# Substitutions in an antibody Fv directed at S-adenosylhomocysteine hydrolase

The target was S-adenosylhomocysteine hydrolase from Gammaproteobacteria.

Target sequence, possibly a single domain: MTILDKVKTRVRRSKRSVFLRADFTDIADYDQVGRALRTLVREGNVMKIGYGLYVRARENRITGKLMPDNPAGTDGVMIEVMEKLGVEYQLDELSSMNMVGESTQIPANIKIRPKSPRFKRKIIVGNQRVNVA

Starting Fv, numbered sequentially along each chain: VH: EVQLQESGPSLVKPSQTLSLTCSVTGDSMNSLRWSWIRKFPGNKLEYMGYILNTGSTSYHPSLKSRISITRDTSKNQYYLQLNSVTTEDTATYYCASRGDIVWGAGTTVTVSS VL: DIVLTQSPATLSVTPGDSVSLSCRASQSVVKDLHWYQQKSHESPRLLIKYASERMSGIPSRFSGSGSGTDFTLSINSVETEDFGMYFCQQSFSNPWTFGGGTKLEIK

The predicted pose of the binder on its target:
């Protein structure tokens, strides 16, 4: 199996949707992993969502457009990013009220925001944006 | 609703270029992948290749020296060119998109002198 | 190239029978294996995507299973409209390839 096939296998088998380059360093060196991930981006198997950050992608069955492959959508992807990076976060507005147990539904307009102002990484997942103007 | 329609010649002579058009209705061509597939006599299918909405292409290696897939979003069309055809290129040609959910009806091309 | 071997080549059955069609890949495709039906004079129709995900509008009598190298399409209680060709196709590695097909025909 090629380096590309090994990286793709891990992506396709994973129960998680978010990946760092470091998740593949047992397969190949940093530059080879980087080239494999760029090929997967070009082919539509993953989407780049920030520096060294990738999400598994799929084709939307209705629109045919590329989208993150996460059952909880872009909100779930951003939460997974924060957890994977070990960053504490908060849910803004109606989501905070709902999470305190007054509703079991997550509103469509939640915003995931890192608690620390020292967290500077730029992350874009659809309508979820962190540190991006 | 999305519809695909192949058009082009039904007969091409050996050594010529086969040129087919896939016309798209009901979609602004924002789908990721735009594919060409062919079915040979004897019910064998070949995935010829595709073009992505980024312009990136992937071609079957046996065709790579002869195939070109291009698109024109202003016309809602994408195209297949296959150079230097032989009788072995006789097949029914299909265009497909929407993750290969939506297919054209197919067009049969015979390569014969 | 990943070779997909379908068996049997022909399957003759009576409506109401239940059948299983096999697709074996020459190397792992993980779950990137898809099933198509093609009836006479029609375009291929995607039945199952990613080994087991039945497409919208496909009857529940169709189901897919497997991962890695061994995949199965099952049809419970075959109906007369089900006769035709069935193809598997992998999208794990370029070039994407089809199996040779299984013909489902009336006994």
């Amino acid at each position: 199996m090629t380096i590309l096939d090994k990286v793709k296998t891990r992506v396709r088998r994973s129960k998680r949707s978010v990946f760092l380059r470091a998740d593949f360093t047992d397969i190949a060196d940093y530059d080879q992993v980087g080239r494999a991930l760029r090929t997967l981006v070009r082919e539509g198997n993953v989407m780049k969502i920030g520096y060294g950050l990738y999400v598994r992608a799929r084709e939307n069955r209705i629109t045919g457009k590329l989208m993150p492959d996460n059952p909880a959508g872009t909100d779930g992807v951003m939460i997974e990013v924060m957890e994977k990076l070990g960053v504490e976060y908060q849910l803004d507005e109606l989501s905070s009220m709902n999470m305190v147990g007054e509703s079991t539904q997550i509103p469509a307009n939640i915003k995931i925001r890192p608690k620390s102002p020292r967290f500077k990484r730029k992350i874009i997942v659809g309508n979820q944006r962190v540190n991006v103007a | 609703e999305v519809q695909l329609q192949e058009s082009g010649p039904s007969l091409v002579k050996p050594s010529q270029t086969l040129s087919l058009t896939c016309s798209v209705t009901g979609d602004s061509m924002n789908s990721l992948r735009w594919s060409w597939i062919r079915k040979f006599p004897g019910n064998k299918l070949e995935y010829m290749g595709y073009i992505l909405n980024t312009g990136s292409t992937s071609y079957h290696p046996s065709l790579k020296s002869r195939i070109s897939i291009t698109r024109d979003t202003s016309k809602n069309q994408y195209y297949l060119q296959l150079n230097s055809v032989t009788t072995e290129d006789t097949a029914t040609y299909y265009c497909a998109s929407r993750g290969d959910i939506v297919w054209g009806a197919g067009t049969t091309v015979t390569v014969s002198s | 190239d990943i070779v997909l071997t379908q068996s049997p080549a022909t399957l003759s059955v009576t409506p109401g029978d239940s059948v299983s069609l096999s697709c074996r890949a020459s190397q792992s495709v993980v779950k990137d294996l898809h099933w198509y039906q093609q009836k006479s004079h029609e375009s291929p129709r995607l039945l199952i995507k990613y080994a087991s995900e039945r497409m919208s509008g496909i009857p529940s009598r169709f189901s897919g299973s497997g991962s890695g190298t061994d995949f199965t399409l099952s049809i419970n209680s075959v109906e007369t409209e089900d006769f035709g060709m069935y193809f598997c196709q992998q999208s794990f590695s370029n070039p994407w390839t089809f199996g040779g097909g299984t013909k489902l025909e009336i006994k």

All structures and outcomes described here were computational predictions, and none was measured in the laboratory.

## The third light-chain loop and the heavy-chain loops

Computed against the starting sequence, light-chain Ser91Pro was strongly negative for binding. This CDR-L3 serine had only grazed target Lys8, yet the variant could not be placed reliably on the target. So slight a contact did not explain the loss, and proline may instead have distorted the loop.

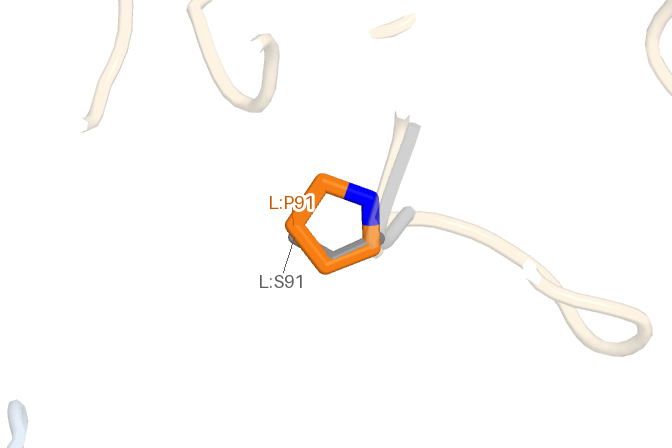
Light-chain Ser91Pro, with the old side chain in gray and the new in orange; target residues, elsewhere blue, lie too far away to be drawn. The close-ups each come from a single predicted structure, whose polar contacts are dashed; only those that persist from model to model count as bonds in the text.

The predicted effect of heavy-chain Ser56Asn was that binding became neither stronger nor weaker. Serine in CDR-H2 rested against target Arg42, and asparagine kept that contact while adding a hydrogen bond to its backbone. The new bond may merely have repaid the cost of removing water from the amide. The substitution was not retained.

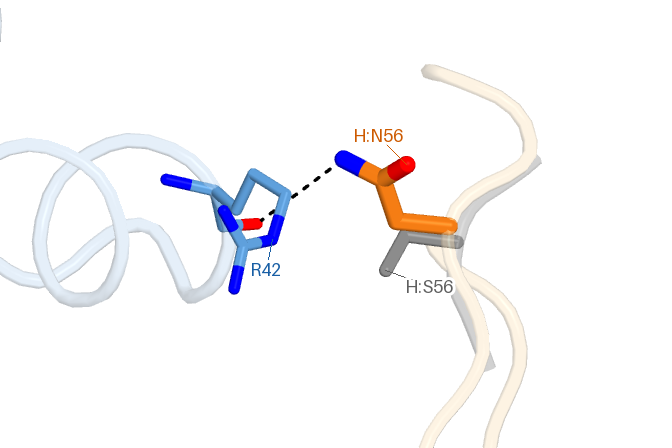
Heavy-chain Ser56Asn beside target Arg42.

In silico, heavy-chain Arg98Tyr was expected to lower affinity sharply. The CDR-H3 arginine had hydrogen-bonded to the backbone of target Ile62 and Thr63 and lain against Thr63, whereas tyrosine yielded no dependable binding arrangement. A rigid ring probably could not reach backbone carbonyls as the flexible arginine had.

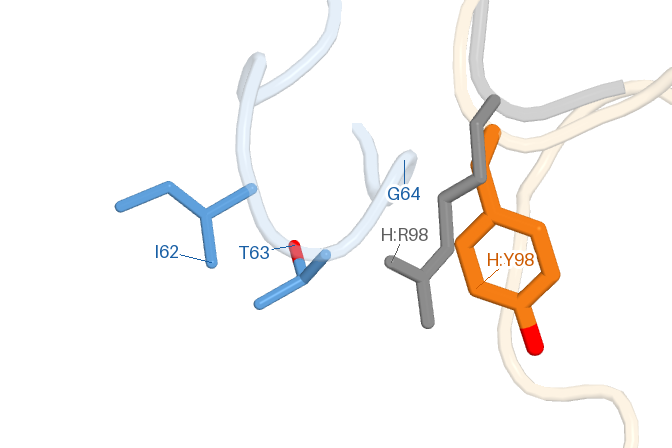
Heavy-chain Arg98Tyr with target Ile62, Thr63 and Gly64.

Modelled against the parent sequence, heavy-chain Ser31Gly was very unfavorable for binding. Serine in CDR-H1 had formed a hydrogen bond with the backbone of target Thr63 and touched Gly64. With glycine, the position of the Fv became uncertain, perhaps because removing the side chain both sacrificed packing and loosened the loop.

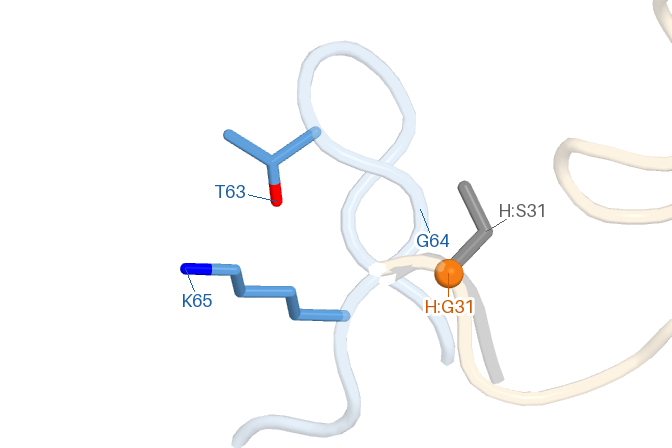
Heavy-chain Ser31Gly, overlaid on the parent pose, with target Thr63, Gly64 and Lys65.

The likely effect of heavy-chain Gly99Val, as computed, was weaker binding. In CDR-H3, the glycine backbone had hydrogen-bonded to target Glu59, whereas valine only pressed against that residue. Heavy-chain Arg33 gained a bond to the backbone of target Glu43, but this apparently did not compensate for depriving a carboxylate of a polar partner.

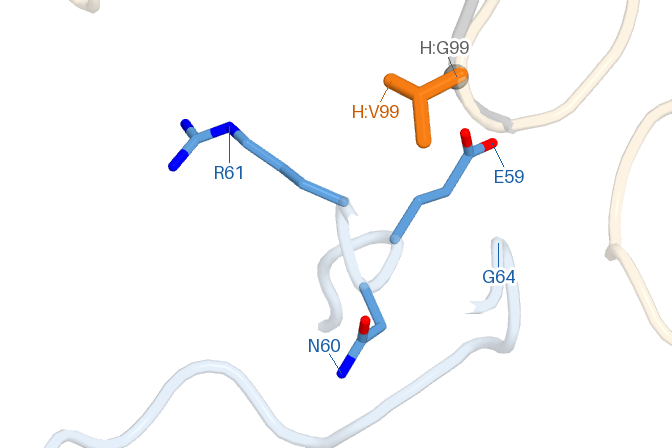
Heavy-chain Gly99Val among target Glu59, Asn60, Arg61 and Gly64.

In silico, heavy-chain Leu32Val greatly reduced the expected affinity. This CDR-H1 leucine had leaned on target Glu59 while its backbone hydrogen-bonded to that of target Gly64. No credible complex emerged with valine, whose shorter, β-branched side chain may have lost the packing or strained the backbone pairing.

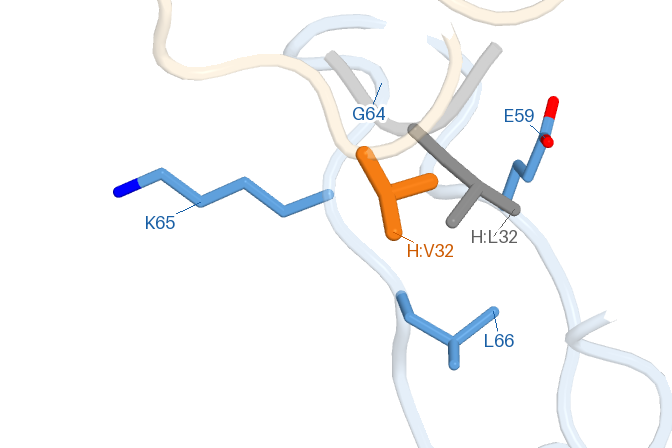
Heavy-chain Leu32Val with target Glu59, Gly64, Lys65 and Leu66.

Computed against the parent sequence, heavy-chain Arg98Gly was negative for binding. The hydrogen bonds to target Ile62 and Thr63 disappeared, leaving only a glancing contact with Gly64. The penalty was smaller than with tyrosine, suggesting that an empty space was easier to accommodate than an ill-fitting ring.

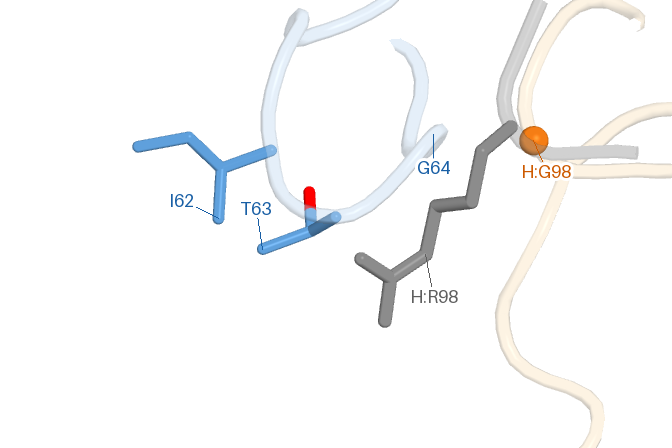
Heavy-chain Arg98Gly with target Ile62, Thr63 and Gly64.

## Around the target segment from Arg58 to Leu66

The predicted effect of light-chain Glu53Ile was that binding weakened. A CDR-L2 salt bridge with target Arg61 gave way to simple packing. Light-chain Lys49 gained a salt bridge with target Glu59, and light-chain Val30 and Tyr50 met target Arg13 and Arg58, respectively. However, heavy-chain Ser31 lost its hold on target Thr63 and Gly64, and heavy-chain Leu32 parted from target Glu59. Removing the charge thus seemed to shift the Fv at the expense of CDR-H1.

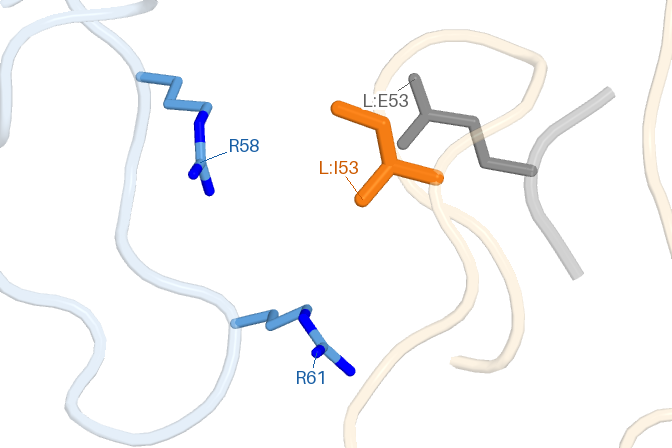
Light-chain Glu53Ile beside target Arg58 and Arg61.

In silico, heavy-chain Ser31Ala was expected to raise affinity, and it became the first substitution carried into the parent sequence. Alanine gave up the hydrogen bond to target Thr63 but stayed against Gly64. New packing appeared between heavy-chain Arg33 and target Glu59, and between light-chain Val30 and target Arg13. Read alongside the glycine variant, this suggested that the position needed a small side chain but not a hydroxyl group.

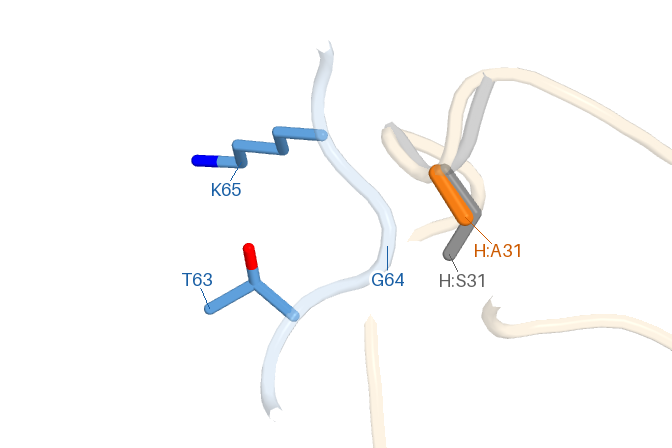
Heavy-chain Ser31Ala with target Thr63, Gly64 and Lys65.

Computed against this new parent sequence, heavy-chain Arg98Pro was strongly detrimental to binding. Proline lay against target Thr63 and Gly64 but could not donate the hydrogen bond that arginine made to the Ile62 backbone. Heavy-chain Arg33 also lost its packing with target Glu59, although the light-chain Ser91 backbone gained a bond to target Lys8. A constrained CDR-H3 probably compounded the loss of the donor.

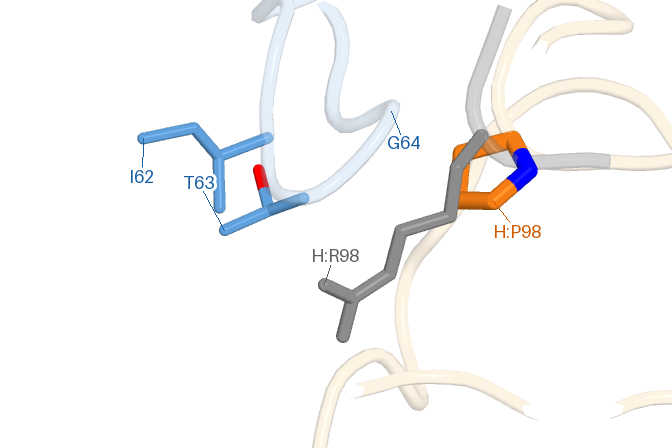
Heavy-chain Arg98Pro with target Ile62, Thr63 and Gly64.

The modelled effect of heavy-chain Leu32Phe was stronger binding, and it joined Ser31Ala in the parent sequence. Phenylalanine preserved the contact with target Glu59 and the backbone bond to Gly64, while also reaching Glu43, Gly44 and Leu66. Elsewhere, light-chain Tyr50 settled against target Arg12, and heavy-chain Leu52 drew away from target Glu43. The ring appeared to fill space that leucine left open, consistent with the poor result for the smaller valine.

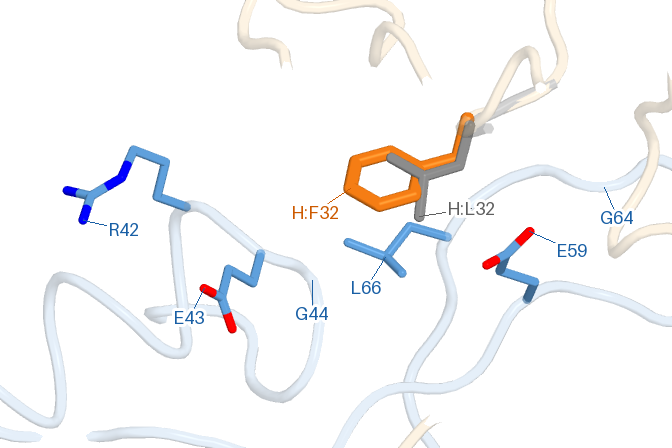
Heavy-chain Leu32Phe among target Arg42, Glu43, Gly44, Glu59, Gly64 and Leu66.

In silico, heavy-chain Arg98Lys left the expected affinity essentially unaltered, and the parent sequence kept arginine. Lysine maintained the bond to the target Ile62 backbone and the contact with Thr63, though not that with Gly64. Of the replacements tried here, only lysine was long, flexible and positively charged, which plausibly explained why it alone was tolerated.

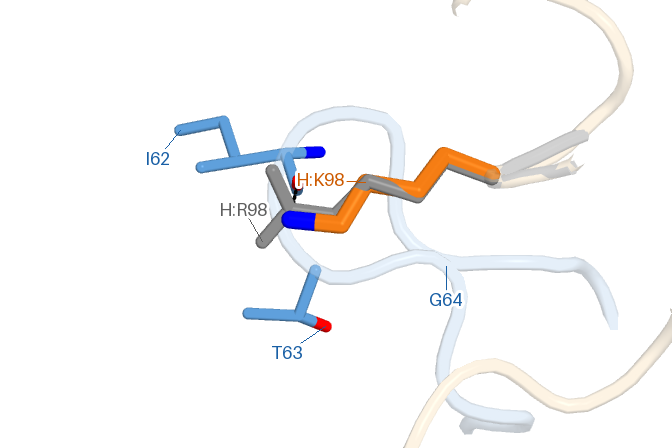
Heavy-chain Arg98Lys with target Ile62, Thr63 and Gly64.

## Facing target Arg12, Glu43 and Glu59

Computed against the parent sequence, light-chain Asp32Phe was severely negative for binding. The CDR-L1 aspartate had nestled against target Arg12 in a salt bridge, and the variant had no well-defined docking position. A bulky, neutral ring was presumably a poor substitute for a compact acid beside this basic helix.

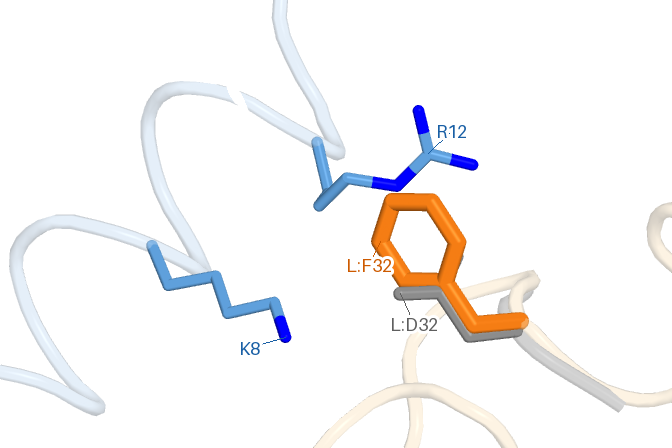
Light-chain Asp32Phe, overlaid on the parent pose, with target Lys8 and Arg12.

The predicted effect of heavy-chain Leu52Trp was much weaker binding. Leucine in CDR-H2 had only brushed target Arg42 and Glu43, whereas tryptophan sat against Glu43. The light-chain Ser91 backbone gained a bond to target Lys8, but heavy-chain Arg33 lost its packing with target Glu59. These modest changes did not fully explain the large penalty, although the indole may have wedged the surfaces out of alignment.

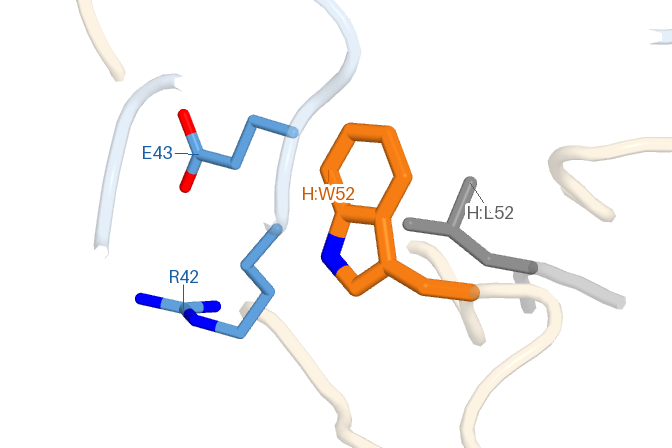
Heavy-chain Leu52Trp beside target Arg42 and Glu43.

In silico, heavy-chain Arg33Tyr was expected to lower affinity greatly. The CDR-H1 arginine had supplied both packing and a salt bridge to target Glu59, and no trustworthy complex was obtained with tyrosine. The loss of charge pairing was the most plausible cause.

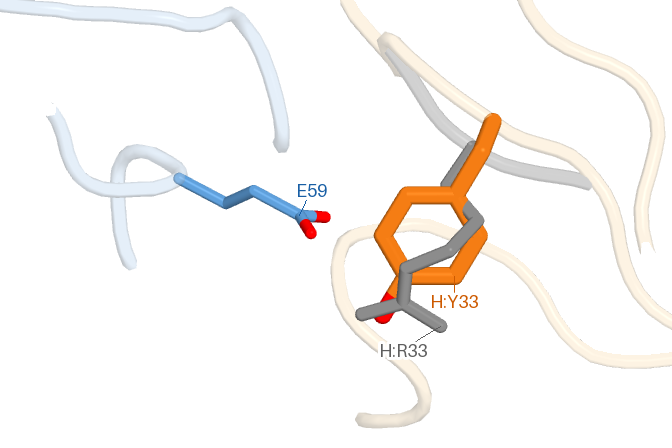
Heavy-chain Arg33Tyr, overlaid on the parent pose, with target Glu59.

## The interface as a whole

The best design carried heavy-chain Ser31Ala + Leu32Phe. Its interface was modelled with confidence, and its predicted binding was far better than that of the starting Fv.

Final sequence: VH: EVQLQESGPSLVKPSQTLSLTCSVTGDSMNAFRWSWIRKFPGNKLEYMGYILNTGSTSYHPSLKSRISITRDTSKNQYYLQLNSVTTEDTATYYCASRGDIVWGAGTTVTVSS VL: DIVLTQSPATLSVTPGDSVSLSCRASQSVVKDLHWYQQKSHESPRLLIKYASERMSGIPSRFSGSGSGTDFTLSINSVETEDFGMYFCQQSFSNPWTFGGGTKLEIK

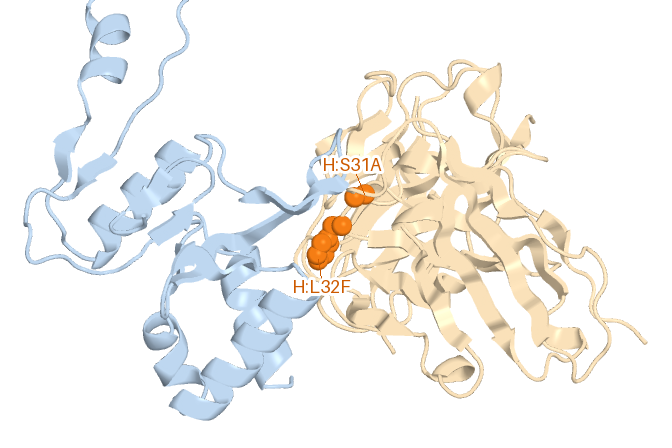
The final complex, with the target in pale blue, the Fv in pale orange and the side chains of heavy-chain Ser31Ala + Leu32Phe as orange spheres.

The predictions favored a heavy chain fitted closely to the target segment from Glu59 to Leu66. This meant a small alanine at heavy-chain position 31, a space-filling phenylalanine at 32, and arginine or lysine at 98 to reach the target Ile62 backbone. Target Glu59 was best served by a salt bridge from heavy-chain Arg33 and a backbone hydrogen bond from heavy-chain Gly99.

On the light chain, they favored acids opposite target arginines. Light-chain Asp32 paired with target Arg12, and light-chain Glu53 paired with target Arg61 at the start and Arg58 in the final design. Light-chain Phe92 covered target Asp5, Lys8 and Thr9, although no alternative was tried there.

The predictions disfavored exchanging salt bridges for aliphatic or aromatic side chains, introducing proline at light-chain 91 or heavy-chain 98, and placing tryptophan at heavy-chain 52. They also argued against glycine at heavy-chain 31 or 98, tyrosine at 98, and valine at 32 or 99. Added bulk helped only at heavy-chain 32, where it extended the packing while leaving the backbone hydrogen bond intact.